Mutations in a nanobody directed at a Fusobacterium sigma-70 region 4 protein

A lone cysteine, set on a helix next to an isoleucine, marked the site studied here, amid a mixture of aromatic and charged side chains. The target was an RNA polymerase sigma-70 region 4 domain-containing protein from Fusobacterium. All structures were modeled, and every effect on binding was a prediction drawn from them, not a measurement.

Target sequence: MAIIFIIGDNMTDEKIREIEEILFTYKDYCIINKDNKYADMIADVESALFVIRKNKRFDFIDLRYFKNMTYEEIAEELDVDIRTVFRIRKRLLSKLKLHFKIRRLL

Starting nanobody sequence: EVQLVESGGGLVKPGGSLRLSCAASGRTISSLVMAWFRQAPGKEREFVSAINRAGSTDYADSVKGRFTISRDNAKNSLYLQMNSLRAEDTAVYYCAAYLYWSSYLRSANADYWGQGTLVTVSS

Predicted complex (target, then binder):
């Protein structure tokens, strides 16, 4: 199944959910990509991540989506309250949304 | 299942050059994030250079301007061109590969490692 990202003038909660789904599955696509079948999708994801990589608490992306930690586990790891974790998530995903684009995989 | 085999190490005088090679098998090198690490006697393994899938490169400050990482997808091989070599560059050099990008690439936790090739810089 191809993952389709919508890039447009509307920045909705639906687009944020799609971005999160892709981030959660990115590692799996990298593992199965031994023949470069998913190279364009992986490159689009990595390009967006690279652009925002220097933002404060970017390590949230690794902890949440690549290590599959819960928000509560992340709060403990980063030594912040859970409301701060939600603020970090909102900030990083909002910035990522501005740079995120995905080509259709077929 | 990915296997990495380094070659090209040897003895070289200060100011000299060497080119290290790392032949990969089991997976196309363009589907990996590739890196070089080195370990001098009595020291911890340290990051030297990396190249991501898009071809963007990163270098340790100690080698910047002297070392160049590159890859050849047709030969499924990674290279490290080392120029202006110094005694402190003496180490075993390791090829490393990562299945996915993360902000932790500079750590020594690669998914695959080669056996290493010795580089000695001595008069």
């Amino acid at each position: 199944m191809a993952i389709i990202f919508i890039i447009g003038d509307n920045m909705t909660d639906e687009k944020i959910r799609e971005i999160e789904e892709i981030l959660f599955t990115y590692k799996d696509y990298c593992i199965i990509n031994k023949d470069n079948k998913y190279a364009d999708m992986i490159a689009d994801v990595e390009s967006a991540l690279f652009v925002i990589r220097k933002n404060k608490r970017f390590d949230f992306i690794d902890l949440r989506y690549f290590k599959n930690m819960t928000y509560e586990e992340i709060a403990e790891e980063l030594d912040v309250d859970i409301r701060t974790v939600f603020r970090i998530r909102k900030r990083l995903l909002s910035k990522l949304k501005l740079h995120f684009k995905i080509r259709r995989l077929l | 299942e990915v296997q990495l085999v380094e070659s090209g190490g040897g003895l070289v005088k200060p100011g000299g050059s060497l080119r290290l090679s790392c032949a990969a098998s089991g997976r196309t090198i363009s589907s990996l994030v590739m890196a070089w690490f080195r370990q001098a006697p009595g020291k911890e393994r340290e990051f030297v250079s990396a190249i991501n899938r898009a071809g963007s490169t990163d270098y340790a400050d100690s080698v910047k301007g002297r070392f160049t990482i590159s890859r050849d997808n047709a030969k499924n091989s990674l290279y490290l061109q080392m120029n202006s070599l110094r005694a402190e560059d003496t180490a075993v050099y390791y090829c490393a590969a990562y299945l996915y990008w993360s902000s932790y690439l500079r750590s020594a936790n690669a998914d695959y490692w080669g056996q290493g090739t010795l580089v000695t810089v001595s008069s």

Residues were numbered sequentially along each chain, not by an antibody scheme. At the start, the binder's CDR1 loop lay along target residues Cys30 to Asn36, and its Arg53, in CDR2, formed a salt bridge with target Glu46. CDR3 reached target Tyr26, Phe58, Asp62 and Phe66, among others. Each trial was built on and compared with the current lead, initially the starting design.

Trial 1 changed Arg27 to Gly in CDR1 and Tyr100 to Phe in CDR3, and computed binding stayed about level. Gly27 lost the arginine's hydrogen bonds to the target backbone at Cys30 and Ile31. Phe100 still lay against target Tyr26, Lys27 and Cys30, exchanging Phe66 for Ile31. Neither the arginine nor the tyrosine hydroxyl seemed essential, but the starting design was retained.

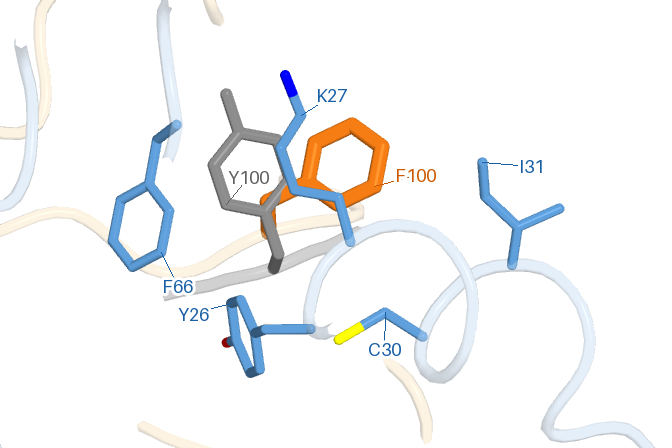
Tyr100 to Phe beside target Tyr26, Lys27, Cys30, Ile31 and Phe66, with the old side chain gray, the new one orange and target residues blue. The close-ups each come from a single predicted structure, whose polar contacts are dashed; a bond that most other predictions lack is treated as absent in the text.

In trial 2, Thr28 to Arg, Tyr100 to Glu and Ser103 to His were predicted to be severely damaging. The variant could not be placed reliably on the target. Previously, Thr28 had hydrogen-bonded to the backbone of target Lys34, and Ser103 to target Asp62. A carboxylate in the largely nonpolar niche of Tyr100 was a plausible cause, though it was not tested alone.

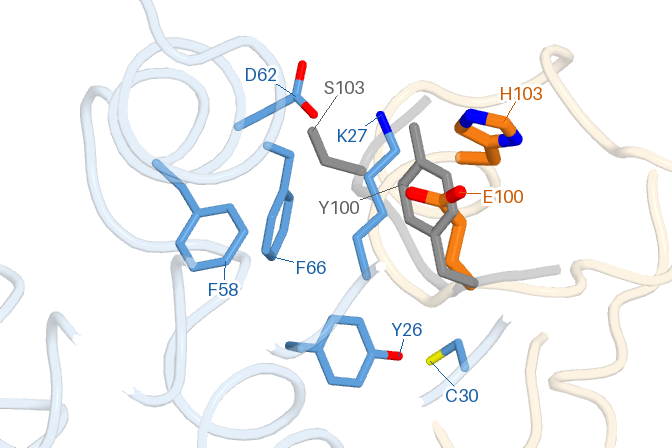
Tyr100 to Glu and Ser103 to His, with target Tyr26, Cys30, Phe58, Asp62 and Phe66.

Trial 3 combined Arg27 to Asn, Tyr100 to Glu and Trp101 to Leu, and computed binding went down sharply. Again no dependable complex emerged. Trp101 had rested against target Glu46, Leu49, Arg53 and Phe58, so replacing two adjacent rings while introducing a charge may have unseated CDR3.

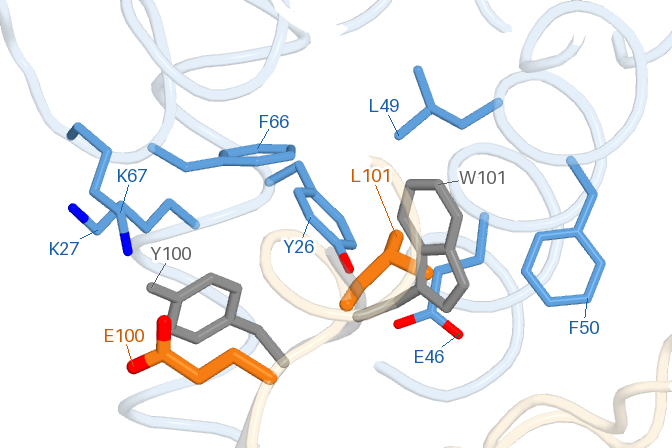
Trp101 to Leu and Tyr100 to Glu, with target Tyr26, Lys27, Glu46, Leu49 and Phe66.

Ser56 to Asn in CDR2 and Trp101 to Phe in CDR3, in trial 4, were predicted to be helpful, and this variant became the current lead. Asn56 reached target Phe50, whereas the serine had no stable partner. Phe101 kept the backbone hydrogen bond to target Tyr26 and the packing against Glu46, Leu49 and Phe58. Binder Asn52 and Arg53 also settled against Glu46, suggesting a closer fit of CDR2.

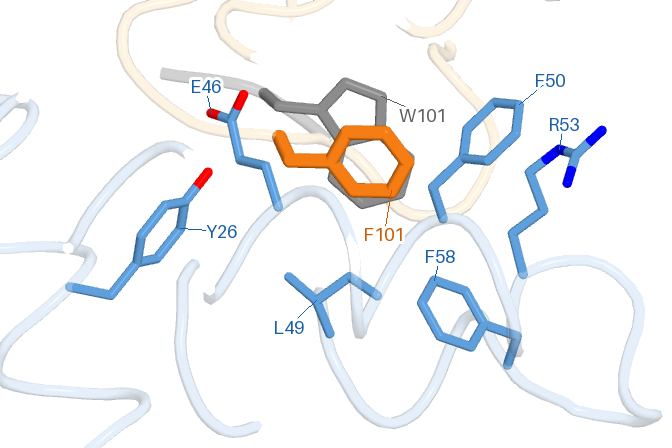
Trp101 to Phe among target Tyr26, Glu46, Leu49, Phe50, Arg53 and Phe58.

With Val33 to Asn, Asn52 to Leu and Phe101 to Val in trial 5, computed binding went down. Asn33 gained a hydrogen bond to target Glu46, but residue 52 left that glutamate for Phe50. Val101 kept its backbone bond while losing target Leu49 and Phe58. Binder Arg53 lost hydrogen bonds to target Tyr26 and Glu46, so a disturbed CDR2 may have contributed.

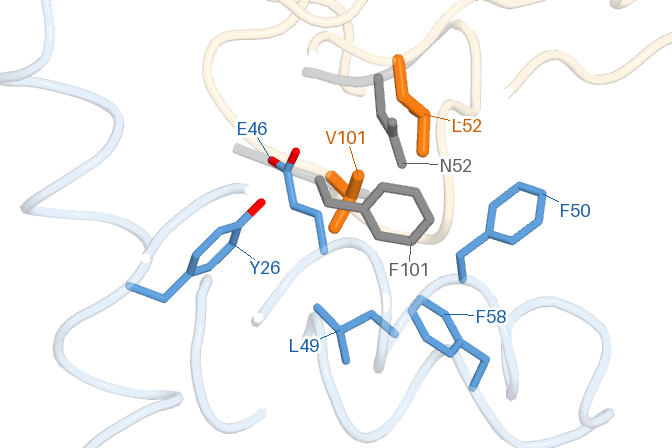
Phe101 to Val and Asn52 to Leu, with target Tyr26, Glu46, Leu49, Phe50 and Phe58.

Trial 6, Arg53 to Ile with Asp58 to Trp in CDR2, was predicted to be tolerated but was not carried forward. Ile53 gave up the salt bridge to target Glu46, yet kept its backbone bond there and its contact with Ile42. Trp58 exchanged a salt bridge to the target's own Arg53 for packing against Phe50. New contacts, including a backbone bond from binder Ala54 to Glu46, perhaps offset the lost charge pairs.

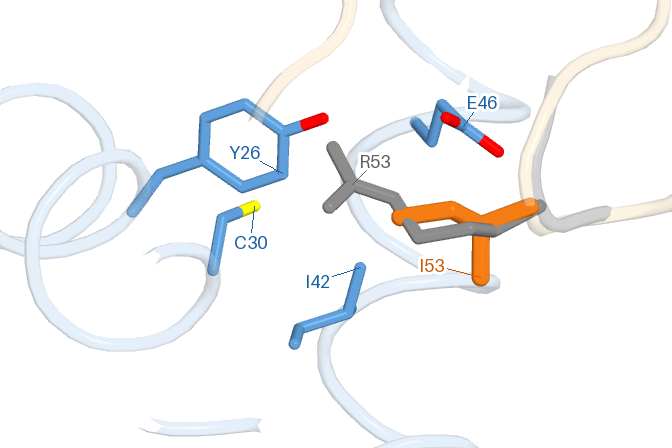
Arg53 to Ile beside target Tyr26, Cys30, Ile42 and Glu46.

Asn52 to Arg and Ser103 to Tyr were predicted to be harmful in trial 7. Arg52 lost the asparagine's contact with target Glu46, and Tyr103 lay against target Arg53 and Lys54 instead of Phe58. Binder Arg53 shed the same hydrogen bonds as in trial 5, hinting that a bulkier neighbor displaced it.

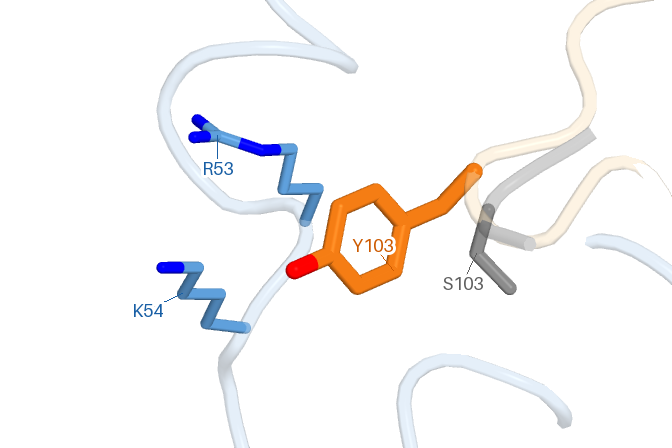
Ser103 to Tyr near target Arg53 and Lys54, with the old binder laid onto the new pose.

Trial 8 introduced Gly55 to Asp in CDR2 and Tyr98 to Phe in CDR3, and computed binding went up. Neither position touched the target consistently before or after, so the contacts did not explain the gain. Both mutations entered the current lead.

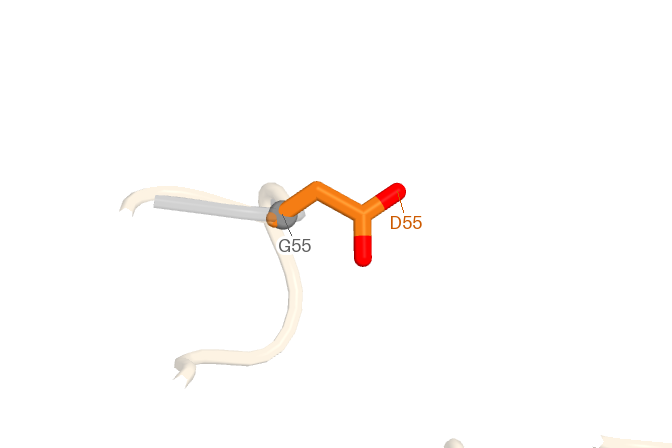
Gly55 to Asp, with no target residue close enough to be drawn.

In trial 9, Leu32 to Tyr, Leu99 to Thr and Tyr100 to Phe were together predicted to be advantageous, and all were kept. Thr99 packed against target Cys30, which the leucine had only grazed. Phe100 preserved contacts with target Lys27, Cys30, Ile31 and Phe66, while residue 32 stayed off the interface. The shorter threonine may have fitted better beside the cysteine, although its share was not isolated.

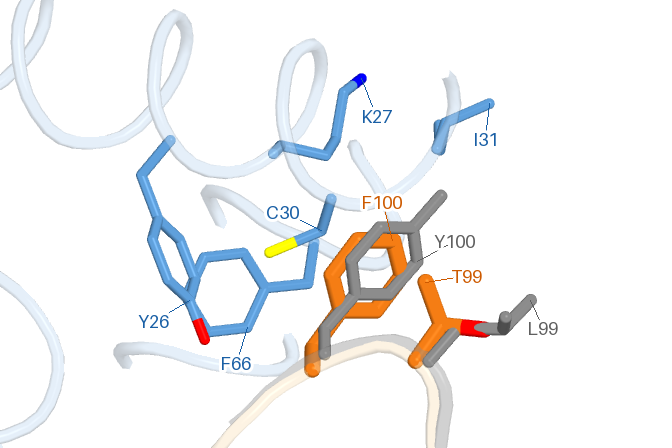
Tyr100 to Phe and Leu99 to Thr, with target Tyr26, Lys27, Cys30, Ile31 and Phe66.

Trial 10 made Asn56 to Ser, Thr99 to Leu and Ser103 to Tyr, and computed binding went far down. Ser56 still touched target Phe50, but Leu99 largely withdrew from Cys30. Tyr103 replaced a hydrogen bond to target Asp62 with packing against Phe58 and Asp59. This second setback involving Tyr103 suggested that a small side chain suited the position better.

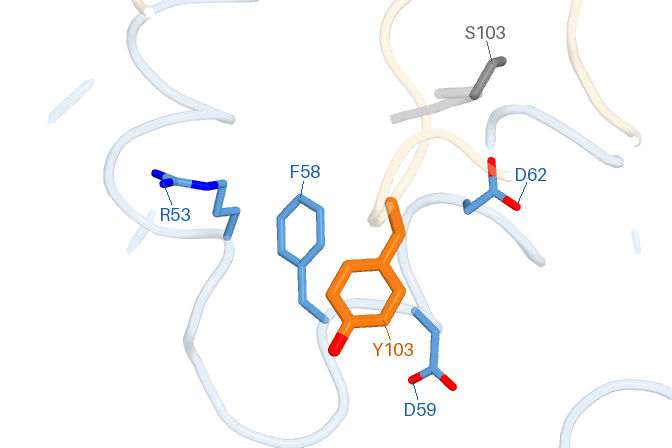
Ser103 to Tyr near target Arg53, Phe58, Asp59 and Asp62, with the old binder laid onto the new pose.

Tyr104 to Arg and Ser107 to Ala, the CDR3 mutations of trial 11, were predicted to be harmless, and the current lead stood. Tyr104 had merely brushed target Arg53, and the new arginine found no lasting partner. Residue 107 had none in either form, so both positions appeared peripheral.

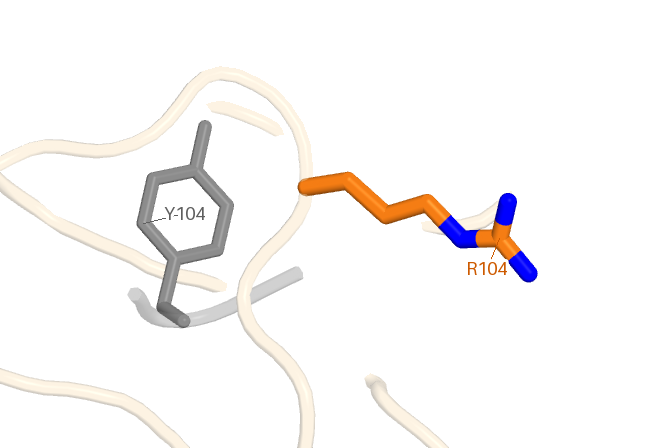
Tyr104 to Arg, with the old binder laid onto the new pose and no target residue near enough to show.

Trial 12 changed Asn52 to Phe and Arg53 to Phe, a pair predicted to be very harmful. Phe52 lay against target Glu46 and Phe50, and Phe53 against Cys30, Ile42 and Glu46. The arginine's salt bridge and its hydrogen bond to target Tyr26 were gone. Two nonpolar rings may have shielded the glutamate from water without satisfying its charge.

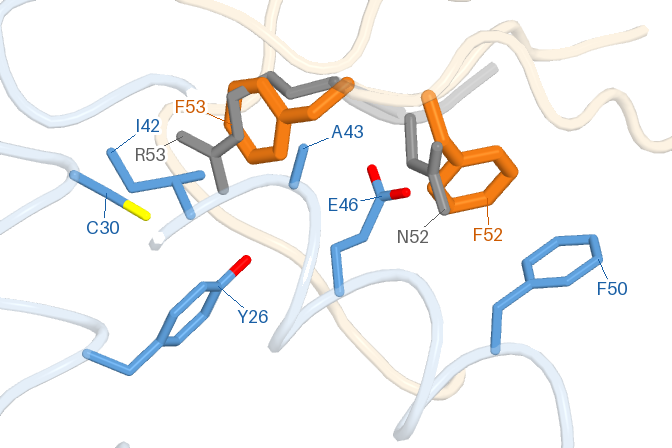
Arg53 to Phe and Asn52 to Phe, with target Tyr26, Cys30, Ile42, Glu46 and Phe50.

After Ser102 to Ala and Asn109 to His in trial 13, computed binding was essentially unchanged, and neither was adopted. Ala102 added target Asp62 and Phe66 to the serine's contact with Phe58, while His109 lost a hydrogen bond to target Lys67. Binder Ser103 bonded to that lysine instead and Arg106 paired with Asp62, possibly compensating.

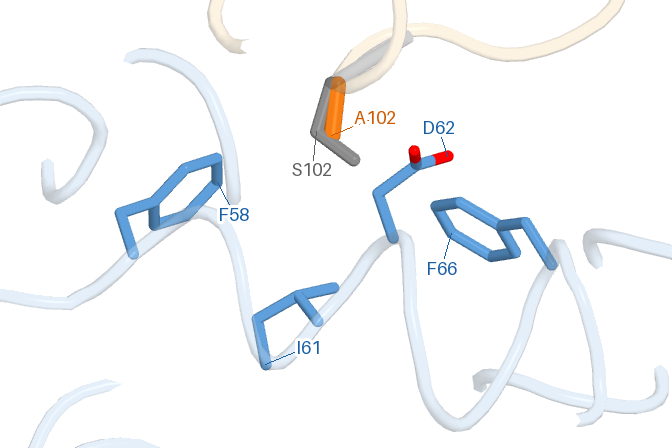
Ser102 to Ala beside target Phe58, Ile61, Asp62 and Phe66.

In trial 14, Arg53 to Tyr and Thr99 to Val sent computed binding steeply down. Tyr53 made new hydrogen bonds to target Asp35 and the Lys34 backbone, but could not form the salt bridge to Glu46. Val99 left target Cys30 and made a backbone bond to Lys34. The new contacts were apparently poor substitutes for those at the glutamate and cysteine.

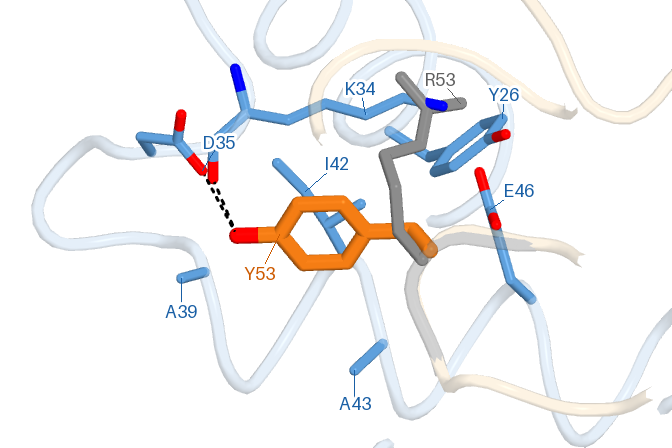
Arg53 to Tyr among target Lys34, Asp35, Ala39, Ile42, Ala43 and Glu46.

Ser30 to Thr, Ala54 to Asp and Asn56 to Pro were predicted to be strongly damaging in trial 15. Each kept its target neighbor, respectively Asn36, Ala43 and Phe50. However, binder Asn52 lost target Glu46, and binder Arg53 lost hydrogen bonds to Tyr26 and Glu46. Repulsion between Asp54 and the glutamate, or a backbone constrained by proline, could have shifted CDR2.

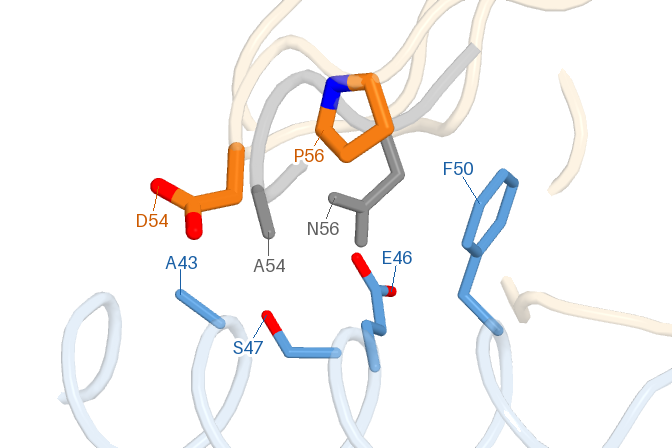
Ala54 to Asp and Asn56 to Pro, with target Ala43, Glu46, Ser47 and Phe50.

Trial 16 paired Phe101 to Ala with Leu105 to Asn, and computed binding went up, giving a new current lead. Ala101 kept the backbone bond to target Tyr26 and contact with Glu46, but relinquished Leu49, Phe50, Arg53 and Phe58. Asn105 also left Phe58, while binder Ser102 gained target Phe66. These mostly lost contacts did not account for the improvement, but the result implied that residue 101 needed no ring.

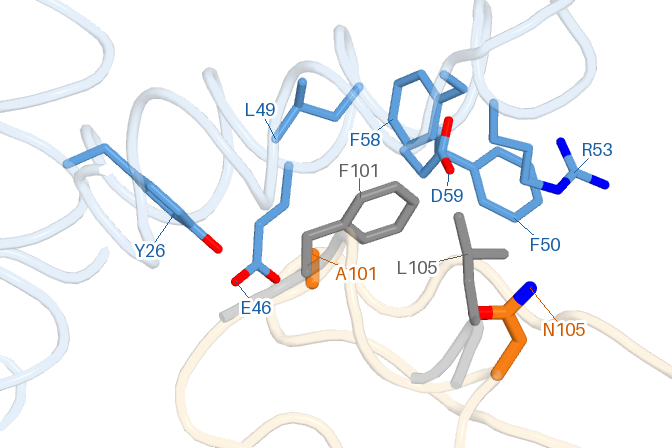
Phe101 to Ala and Leu105 to Asn, with target Tyr26, Glu46, Leu49, Phe50, Arg53 and Phe58.

In trial 17, Asp58 to Leu and Asn109 to Gly were predicted to be highly damaging, and no trustworthy pose was obtained. The mutations removed side chains that had formed a salt bridge to target Arg53 and a hydrogen bond to target Lys67. Each interaction had been lost earlier without penalty, so their joint loss or these particular replacements may have mattered.

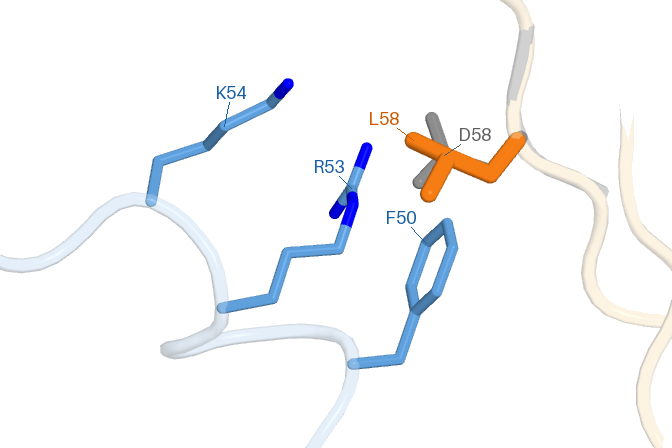
Asp58 to Leu near target Phe50, Arg53 and Lys54, with the variant laid onto the earlier design's pose.

Trial 18 brought Arg53 to Thr, Asn56 to Ser and Tyr104 to Lys, and computed binding went down markedly. The binder's placement was too uncertain to assign new contacts. Threonine lacked the arginine's charge for target Glu46 and offered Ile42 less nonpolar surface than the tolerated isoleucine had. That was one possible explanation, but the other mutations could not be excluded.

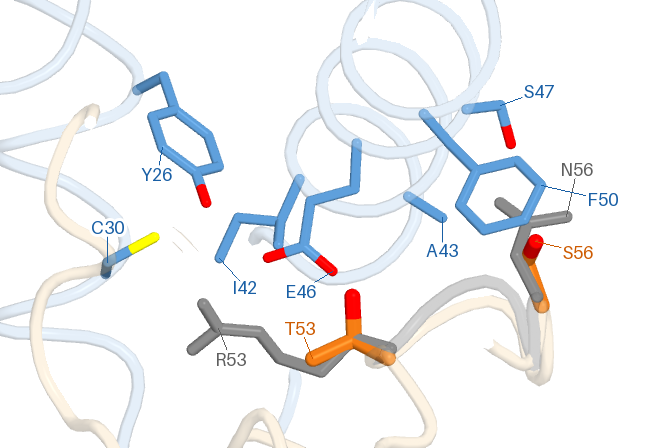
Arg53 to Thr and Asn56 to Ser near target Ile42, Glu46 and Phe50, with the variant laid onto the earlier design's pose.

Ser102 to Gln and Asn109 to Ser, in trial 19, were predicted to be tolerated, leaving the current lead in place. Ser102 had nestled among target Phe58, Ile61, Asp62 and Phe66, whereas the longer glutamine touched only Asp62. Ser109 lost the bond to target Lys67. This edge of the interface again seemed forgiving.

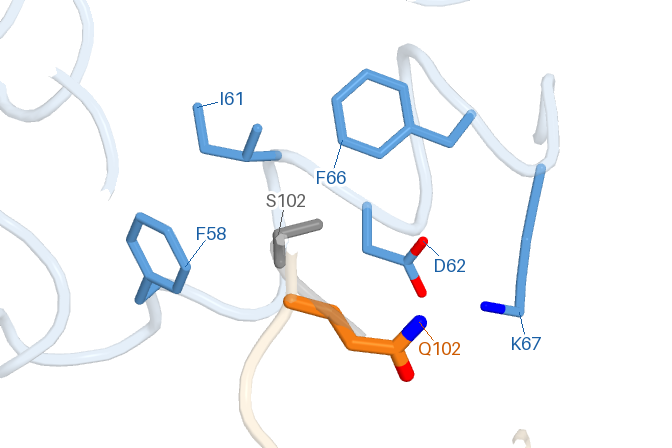
Ser102 to Gln beside target Phe58, Ile61, Asp62, Phe66 and Lys67.

The best design overall came from trial 16, with a confidently modeled interface and computed binding far above that of the start. It carried Leu32 to Tyr, Gly55 to Asp, Ser56 to Asn, Tyr98 to Phe, Leu99 to Thr, Tyr100 to Phe, Trp101 to Ala and Leu105 to Asn.

Final nanobody sequence: EVQLVESGGGLVKPGGSLRLSCAASGRTISSYVMAWFRQAPGKEREFVSAINRADNTDYADSVKGRFTISRDNAKNSLYLQMNSLRAEDTAVYYCAAFTFASSYNRSANADYWGQGTLVTVSS

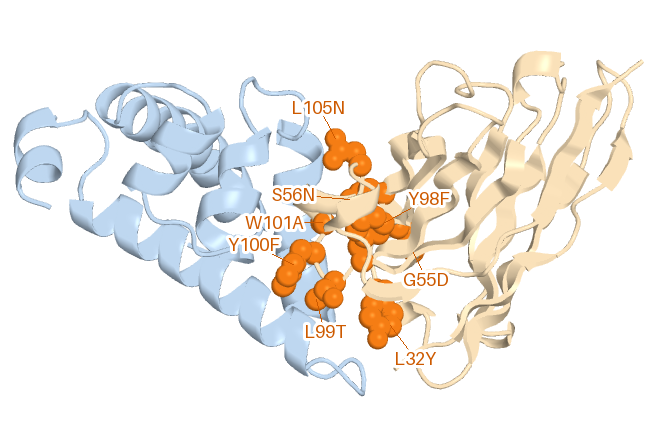
The whole final complex, with the target pale blue, the binder pale orange and side chains that differ from the start as orange spheres.

The predictions favored a binder whose CDR2 fitted closely along the target helix bearing Ile42, Ala43, Glu46 and Phe50. On the binder, this meant a compact polar Asn52 and a long, positive Arg53 at the glutamate, a small Ala54, Asn56 against the phenylalanine, and Asp58 opposite target Arg53. In CDR3 they favored Thr99 and an aromatic ring at 100 around target Cys30, followed by a backbone hydrogen bond to target Tyr26 from residue 101, where alanine sufficed. Serines at 102 and 103 suited the surface near target Asp62, although 102 accepted other side chains.

Because mutations always came in groups, the choices to avoid were inferences. The predictions disfavored designs with bulkier residues at binder position 52, an aromatic ring or threonine at 53, glutamate at 100, or a ring at 103. They also went against Asp54 combined with Pro56, and Leu58 combined with Gly109.